Interviewer: Which surface of the target does this nanobody cover?

Designer: One face of a helix and the neighbouring strand, on an FMN-binding domain-containing protein from Actinomycetes. Every structure and binding effect we discuss is computed, not measured.

Interviewer: The target sequence is: MPGTGGSTSPSTSGSASRTVTGDAVDTRWGPVQVQLTVAGGKITDVQVVEYPANNGRDQEINAQALPVLVQETLSAQSARIDMVSGATVTSDGYIGSLQSALDRAGL

The starting nanobody is: QVQLVESGGGLVQAGGSLRLSCAASGSIDSNNLMGWYRQAPGKERELVAAIFSDGITNYADSVKGRFTISRDNAKNTVYLQMNSLKPEDTAVYYCNFLSFSPGGNVLSTSTYWGKGTPVTVSS

Backbone model:
């Protein structure tokens, strides 16, 4: 039953560090889903919590493309980043999930 | 935790060459991407070149054929050989280290940036 369920802390305010997960964006090879850590209005970290890894080729292509996309995100602080050559399907899914996460974070 | 130490920047005449170095120390995971980004005055930071621990490389179109990235895994050091330099290459060059762990269909990352080393190419 409800006890003392009132707010005890303003730690959910926008300037604190928090984790924001974007939509899982379906692609023809499987979903891509991004999770951001946001502090001080800046993206401080990006995790890819789901990406297509159905076979060894997909795993290799995406394992090389996703680190580049993460670095571009941290540099640009937005979803306006370049796709990775040879991995356009995964890049598109990543960008869609990233934009969803940014929208949820109010960025 | 990873620490990055950059060196090799400076002033050079157009057509000249410079070699940048970035040494990574601390807890170095086997799967990593090291590279160089640059930021010119009034411009956004852009990728220059990156190299995975297995030697696979990625270059910006603007530097292909002029710049070469390489690494010495024993020293966890990445190098950027910059040839045929142009005034447009003038920027602060930042070393970047990204540790990543692919596991099934999840990629976990940690990223680190150097302080930057200025490069000025005079005409």
């Amino acid at each position: 039953m409800p006890g003392t369920g009132g707010s005890t802390s303003p730690s959910t305010s926008g300037s604190a560090s928090r984790t924001v997960t974007g939509d899982a964006v379906d692609t023809r090879w499987g979903p891509v889903q991004v999770q951001l850590t946001v502090a001080g209005g800046k993206i401080t970290d990006v995790q890819v919590v789901e990406y297509p890894a159905n076979n060894g080729r997909d795993q290799e292509i995406n394992a090389q493309a996703l680190p580049v996309l993460v670095q571009e995100t941290l540099s640009a602080q937005s979803a306006r980043i370049d796709m990775v050559s040879g991995a356009t399907v995964t890049s598109d899914g990543y960008i869609g999930s990233l934009q969803s996460a940014l929208d949820r974070a109010g960025l | 935790q990873v620490q990055l130490v950059e060196s090799g920047g400076g002033l050079v005449q157009a057509g000249g060459s410079l070699r940048l170095s970035c040494a990574a120390s601390g807890s170095i995971d086997s799967n990593n991407l090291m590279g160089w980004y640059r930021q010119a005055p009034g411009k956004e930071r852009e990728l220059v070149a990156a190299i995975f621990s297995d030697g696979i490389t990625n270059y910006a179109d603007s530097v292909k054929g002029r710049f070469t990235i390489s690494r010495d895994n024993a020293k966890n050091t990445v190098y950027l050989q910059m040839n045929s330099l142009k005034p447009e290459d003038t920027a602060v060059y930042y070393c970047n280290f990204l540790s990543f762990s692919p596991g099934g269909n999840v990629l976990s990352t940690s990223t680190y940036w150097g302080k930057g080393t200025p490069v000025t190419v005079s005409s």

How do they meet?

Designer: Numbering each chain sequentially, without an antibody scheme, the binder's CDR3 loop hydrogen-bonds along target V46, Q47, V48 and Y51. Side chains from all three binding loops rest on the helix, around target P67. Edits are always in the binder, and each mutant is made from and compared with the running best, initially this design.

Interviewer: F100G+S108D would impair recognition of the target. True?

Designer: True, predicted recognition is greatly impaired. In CDR3, F100 rests on target P67, while S108 only grazes target Q47. The mutant has no reliable pose. Losing the ring's contact is a plausible cause, but the added charge may matter too.

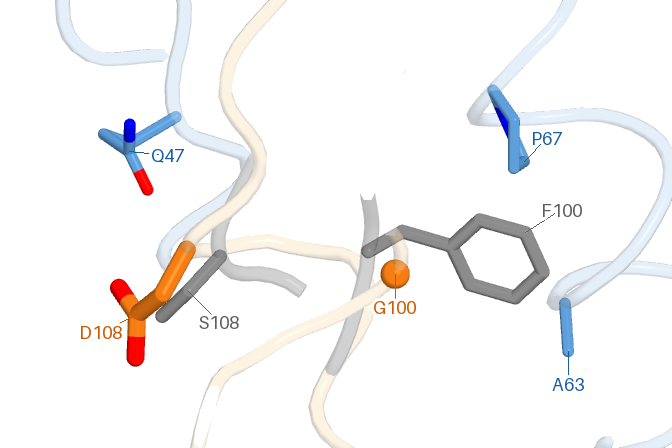
F100G+S108D overlaid on the earlier pose near target Q47, A63 and P67, with old side chains gray, new ones orange and target residues blue. The close-ups each come from a single predicted structure, whose polar contacts are dashed; the text counts only contacts that most of the models share.

Interviewer: Is binding better after L98P+F100L, or not?

Designer: Not. It's predicted to be far worse. L98, in CDR3, covers target V70 and Q71, and the new contacts are uncertain. Proline could distort the backbone, while leucine offers target P67 less surface than phenylalanine.

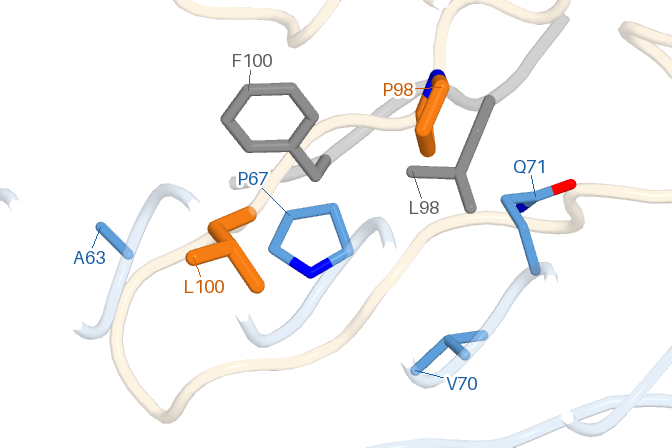
L98P+F100L beside target P67, V70 and Q71.

Interviewer: I'm tempted to drop L98N+V106L+S108M from the panel. Would that mean missing a better binder?

Designer: No, drop it; predicted binding declines sharply, with no dependable pose. The edits make binder L98 polar, enlarge binder V106 against target V49, and lengthen binder S108. Lost hydrophobic packing on the helix is one possible explanation.

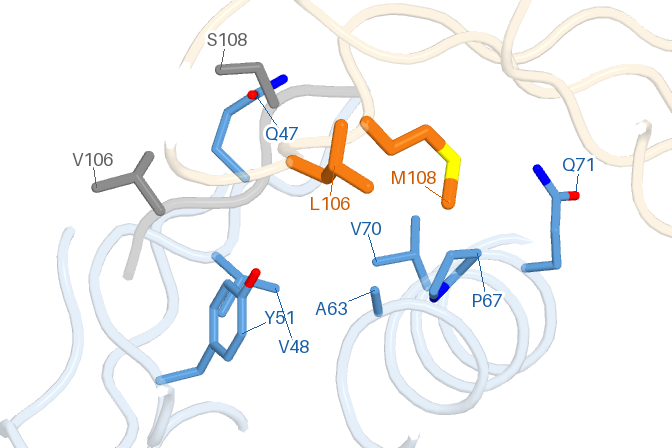
V106L+S108M overlaid on the earlier pose near target Q47, V48 and Y51.

Interviewer: N105K would impair recognition. True?

Designer: Not true; modelled recognition stays steady, and the edit isn't kept. Both asparagine and lysine at this CDR3 position bond backbone to backbone with target Y51, which probably explains the tolerance.

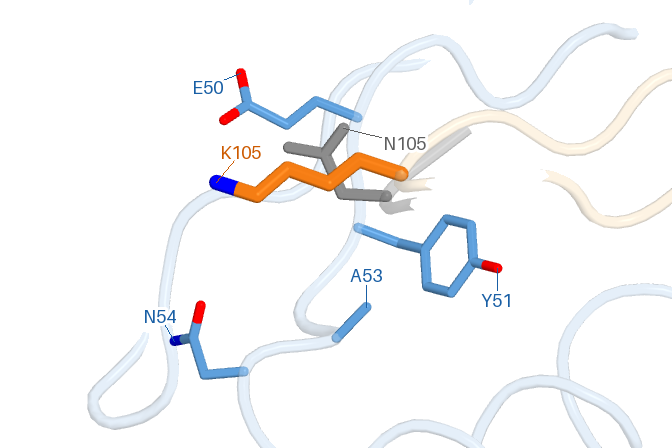
N105K beside target E50, Y51 and N54.

Interviewer: Is binding better after G104L+L107V, or not?

Designer: Not. The prediction is much worse. In CDR3, G104 skims target Y51, A53 and Q59. Binder L107 nestles among target V48, Y51, L66 and P67, with a backbone hydrogen bond to V48. The mutant can't be placed confidently; valine may underfill that site, or leucine may strain the loop at 104.

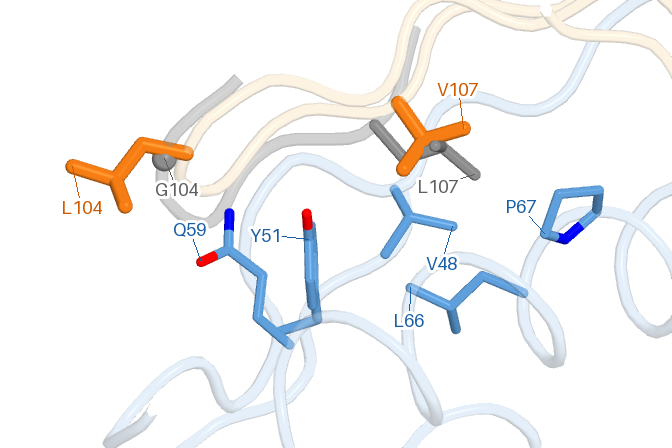
G104L+L107V near target V48, Y51, Q59 and L66.

Interviewer: Would dropping L107R mean missing a better binder?

Designer: No, drop it; predicted binding declines. Arginine's placement is unresolved, but this single edit suggests that the largely nonpolar site around target V48 and L66 suits leucine better than a long, charged side chain.

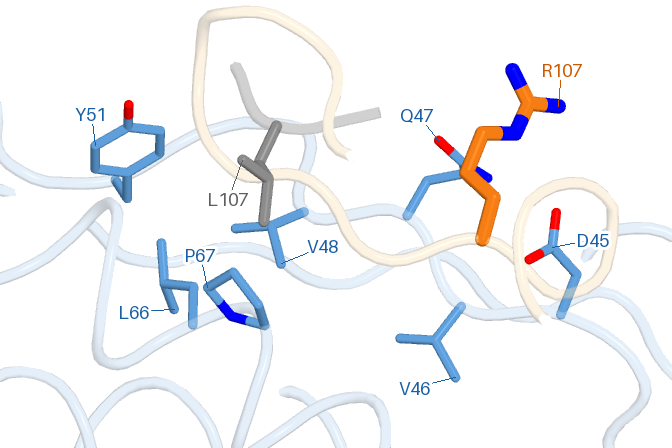
L107R overlaid on the earlier pose near target V48, Y51, L66 and P67.

Interviewer: T111I would impair recognition. True?

Designer: Not true; predicted recognition holds steady. Either side chain at this CDR3 position leans on target L74, so threonine's hydroxyl seems dispensable. The starting design remains the running best.

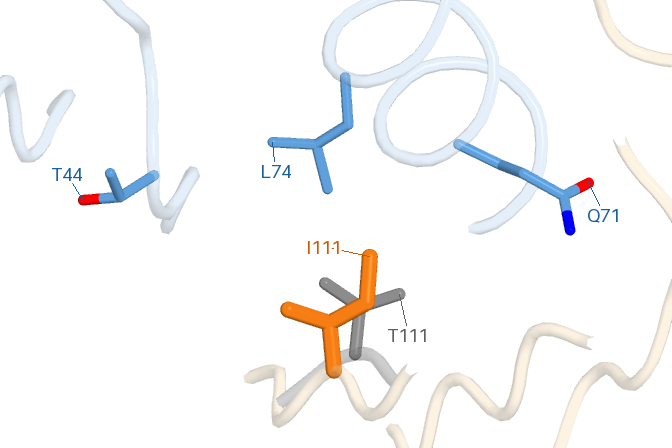
T111I beside target T44, Q71 and L74.

Interviewer: Is binding better after N105W+T111Q, or not?

Designer: Not. It's computed to be worse, and the contacts with target Y51 and L74 become uncertain. Tryptophan's bulk may disturb the loop, or glutamine may cover that leucine less well than a branched side chain.

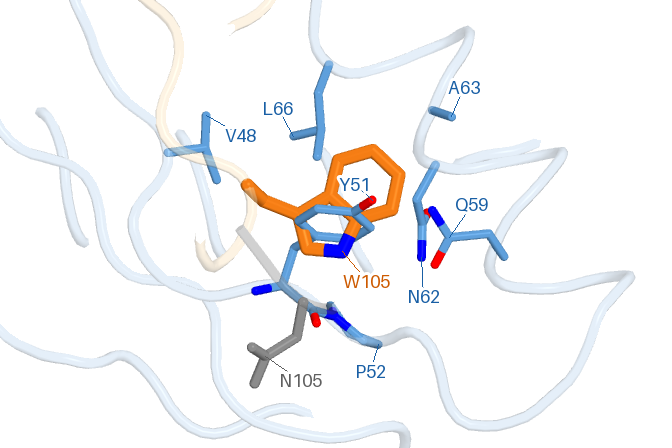
N105W overlaid on the earlier pose near target Y51, P52 and Q59.

Interviewer: I'm tempted to drop F52Y+N58H+F100L. Would I miss a better binder?

Designer: No, expected binding weakens, and no clear pose emerges. In CDR2, F52 lies against target Q64 and P67, while N58 brushes target V68. With binder F100 also replaced, two aromatic contacts on the same proline change together, so blame can't be assigned.

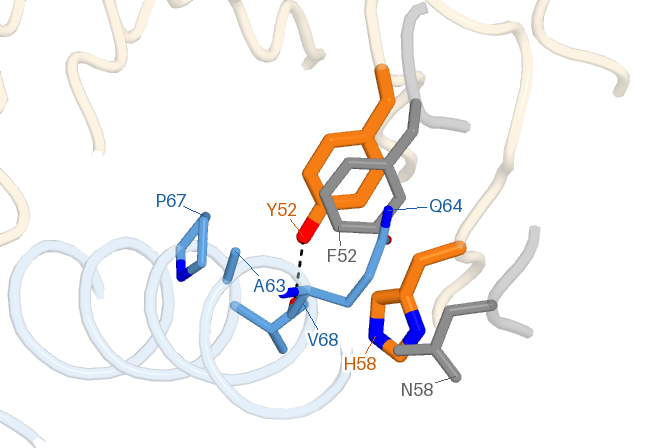
F52Y+N58H beside target Q64, P67 and V68.

Interviewer: N58D+F100N+L107G would impair recognition. True?

Designer: True, severely, in the prediction. Binder F100 and L107 both supply hydrophobic surface around target P67, which asparagine and glycine are unlikely to replace. Without a trustworthy pose, the effect of the new charge at binder position 58 is unclear.

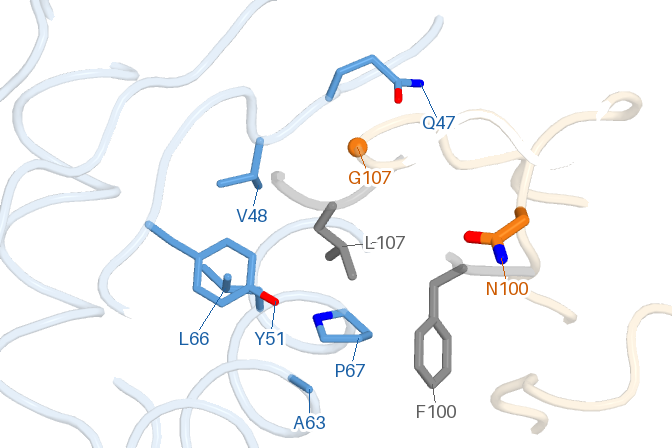
F100N+L107G overlaid on the earlier pose near target V48, L66 and P67.

Interviewer: Is binding better after N58S+G104A+T111R, or not?

Designer: Not. Modelled binding is far worse, with the pose unresolved. Binder N58 and G104 make only glancing contacts, which explain little. The loop may need glycine's flexibility, or arginine may sit poorly against target L74.

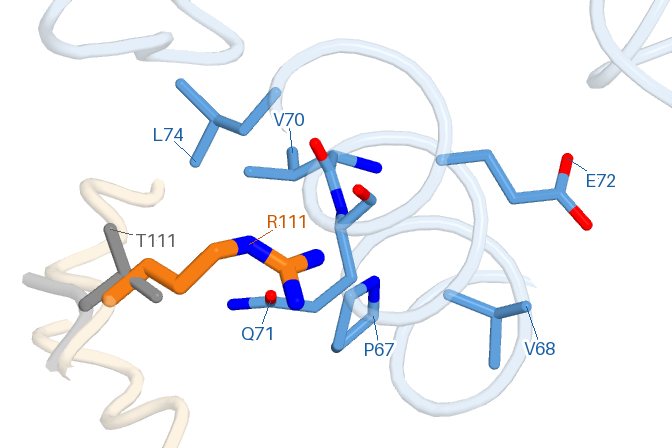
T111R overlaid on the earlier pose near target V70, Q71 and L74.

Interviewer: Would leaving out G104S+L107W+S108T cost me a better binder?

Designer: No, leave it out; predicted binding falls steeply. Tryptophan may be too large for leucine's place between target V48 and L66. However, the new contacts are unknown, and the two lightly touching positions change as well.

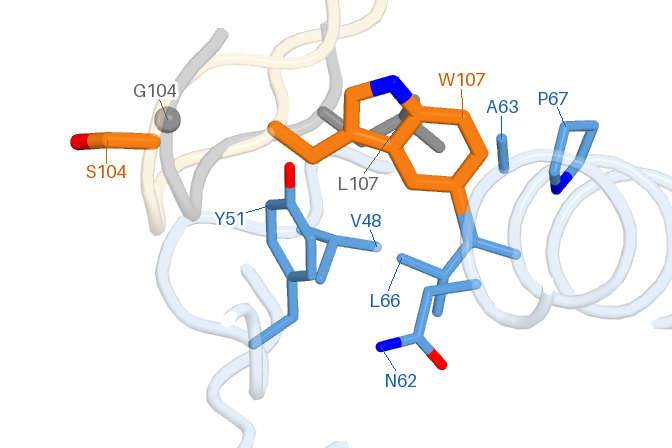
G104S+L107W near target V48, Y51 and L66.

Interviewer: L98H+T109Y would impair recognition. True?

Designer: True, computed recognition suffers heavily. In CDR3, T109 hydrogen-bonds to the backbone of target V46 and, through its own backbone, to target Q47. It also shares target V70 with binder L98. Two rings might crowd that spot, though there is no reliable pose to show it.

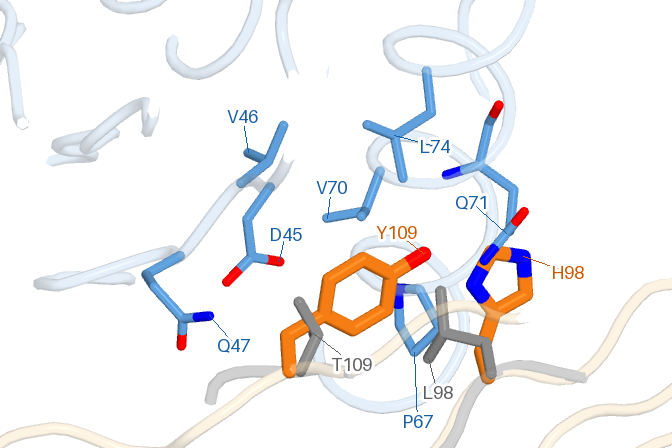
L98H+T109Y overlaid on the earlier pose near target V46, Q47, V70 and Q71.

Interviewer: Is binding better after F52G+N105K+V106R, or not?

Designer: Not better; it's predicted to be about unchanged, so none is kept. Glycine gives up the packing on target Q64 and P67. Lysine retains the backbone bond to target Y51, adding contact with target E50 and a hydrogen bond to target N54. Arginine, like valine, rests on target V49. Gains may offset losses.

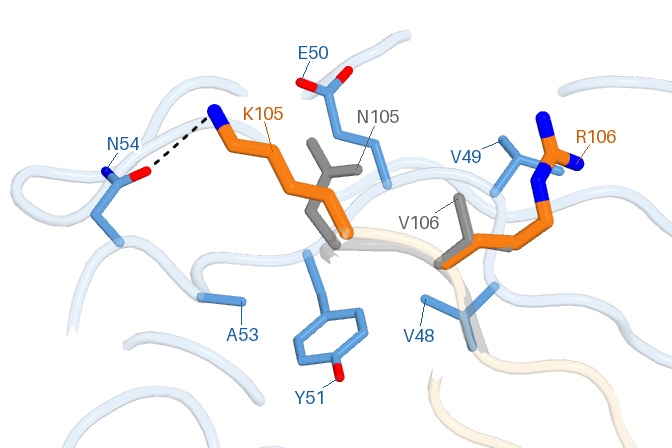
N105K+V106R beside target V49, E50, Y51 and N54.

Interviewer: I'm tempted to drop F52S+L107F. Would I miss a better binder?

Designer: No, drop it; expected binding is much weaker, with no convincing pose. Serine removes a ring from target Q64 and P67, while phenylalanine puts one in leucine's place by target V48. Since the previous mutant tolerates losing binder F52, I suspect L107F, but it isn't isolated.

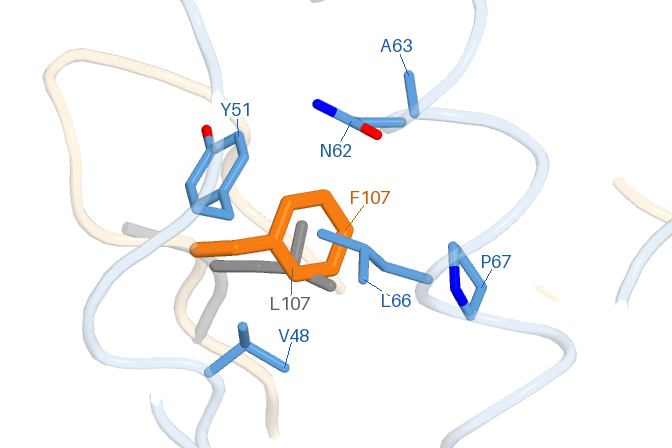
L107F among target V48, Y51, L66 and P67.

Interviewer: L98F would impair recognition. True?

Designer: True, predicted recognition is badly impaired. Leucine fits against target V70 and Q71, whereas the mutant has no well-defined placement. Both residues are hydrophobic, so size and shape probably matter here.

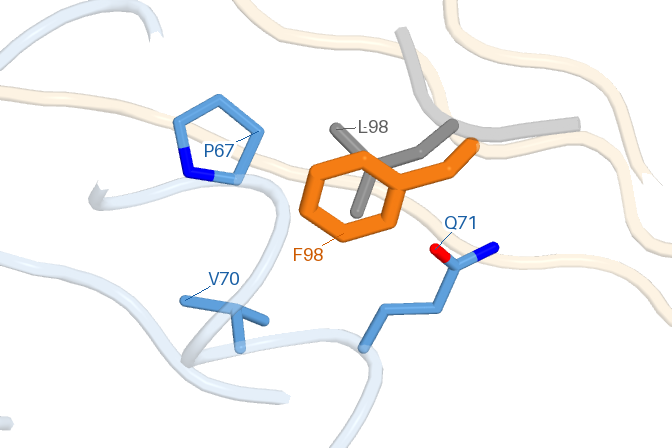
L98F beside target P67, V70 and Q71.

Interviewer: Is binding better after P102I, or not?

Designer: Better, yes, in the prediction, and this becomes the running best. Both residues at this CDR3 position contact target A63. Elsewhere, binder L107 loses its packing on target Y51, and binder T109 its backbone bond to target Q47, so the contacts don't explain the gain. Isoleucine may free the backbone while keeping a nonpolar contact.

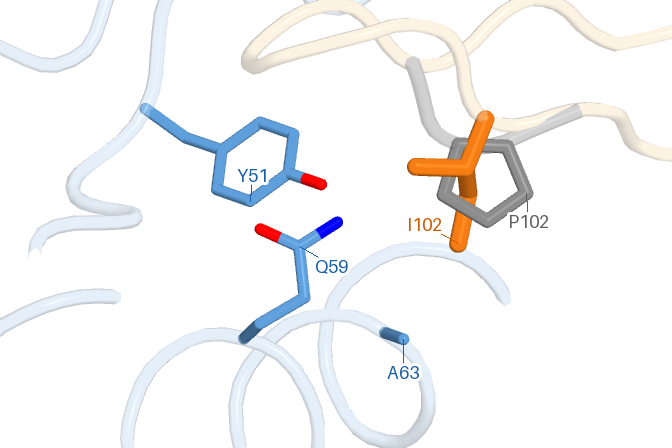
P102I near target Y51, Q59 and A63.

Interviewer: I'm tempted to drop L33S+S110T. Would that mean missing a better binder?

Designer: Yes, keep it; it's predicted to bind far better, and both edits join P102I. In CDR1, L33 covers target P67, V68 and Q71 in the running best, whereas serine just brushes Q71. CDR3 position 110 grazes target D45 before and after.

Elsewhere, the binder's framework gains a salt bridge from E44 to target K42 and packing from L47 on target S75, while binder A50 meets target Q71. Binder Y37 loses its hydrogen bond and packing with that glutamine, and binder F52 leaves target Q64. A smaller residue at 33 may let the nanobody settle differently, though either edit could contribute.

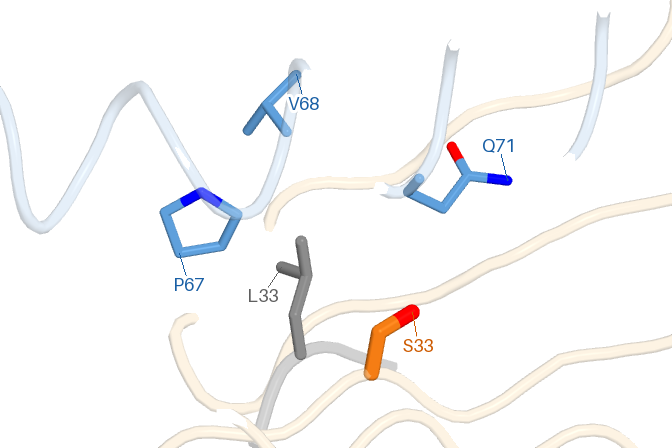
L33S beside target P67, V68 and Q71.

Interviewer: D54N+N58L+V106N would impair recognition. True?

Designer: Not true; predicted recognition improves, and all three are kept. In CDR2, position 54 goes from no steady contact to skimming target Q64. Position 58 trades a hydrogen bond to target Q71 for packing on target V68 and Q71, which plausibly suits leucine. Binder position 106 stays against target V49. Binder S33 and Y37 now hydrogen-bond to target Q71, perhaps compensating for the lost bond, and binder I56 reaches target V68. No single edit can take the credit.

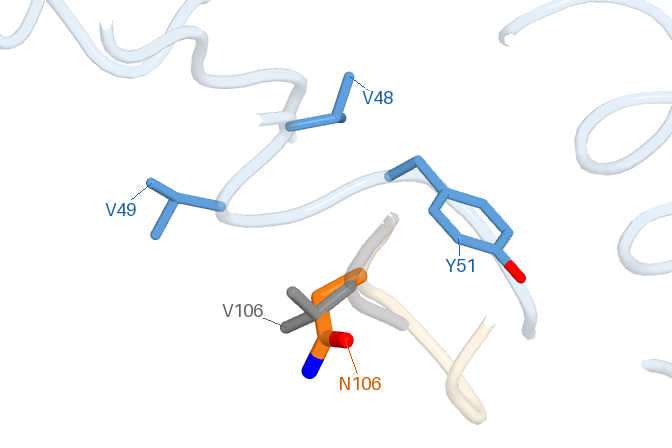
V106N beside target V48, V49 and Y51.

Interviewer: Which design is best overall?

Designer: The one carrying L33S+D54N+N58L+P102I+V106N+S110T. It has a confidently modelled interface and is predicted to bind far better than the start. Its sequence is: QVQLVESGGGLVQAGGSLRLSCAASGSIDSNNSMGWYRQAPGKERELVAAIFSNGITLYADSVKGRFTISRDNAKNTVYLQMNSLKPEDTAVYYCNFLSFSIGGNNLSTTTYWGKGTPVTVSS

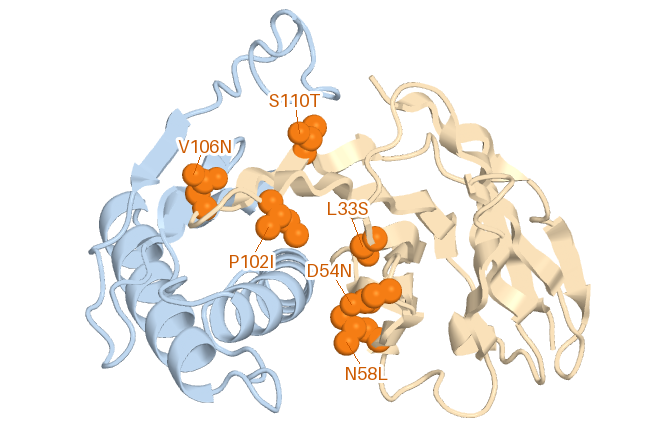
The final complex, with the target pale blue, the binder pale orange and side chains that differ from the start as orange spheres.

Interviewer: So what does this target want from a binder?

Designer: Along the strand, the predictions favor a CDR3 held by hydrogen bonds: binder N105 to target Y51, binder L107 to target V48, and binder T109 to target V46 and Q47. These rely largely on backbone atoms, and binder positions 105 and 106 accept some variety.

Against the helix, they favor fitted nonpolar side chains on the binder: leucine at 98 and 107, phenylalanine at 100 and isoleucine at 102. The best model also surrounds target Q71 with hydrogen bonds from binder S33, Y37 and N96, covers target V68 with binder F52, I56 and L58, and pairs binder E44 with target K42.

They argue most directly against phenylalanine at binder position 98 and arginine at 107. Less certainly, because the edits come in combinations, they disfavor other replacements of those leucines, losing the binder's F100 ring or G104, and adding bulk at its T109.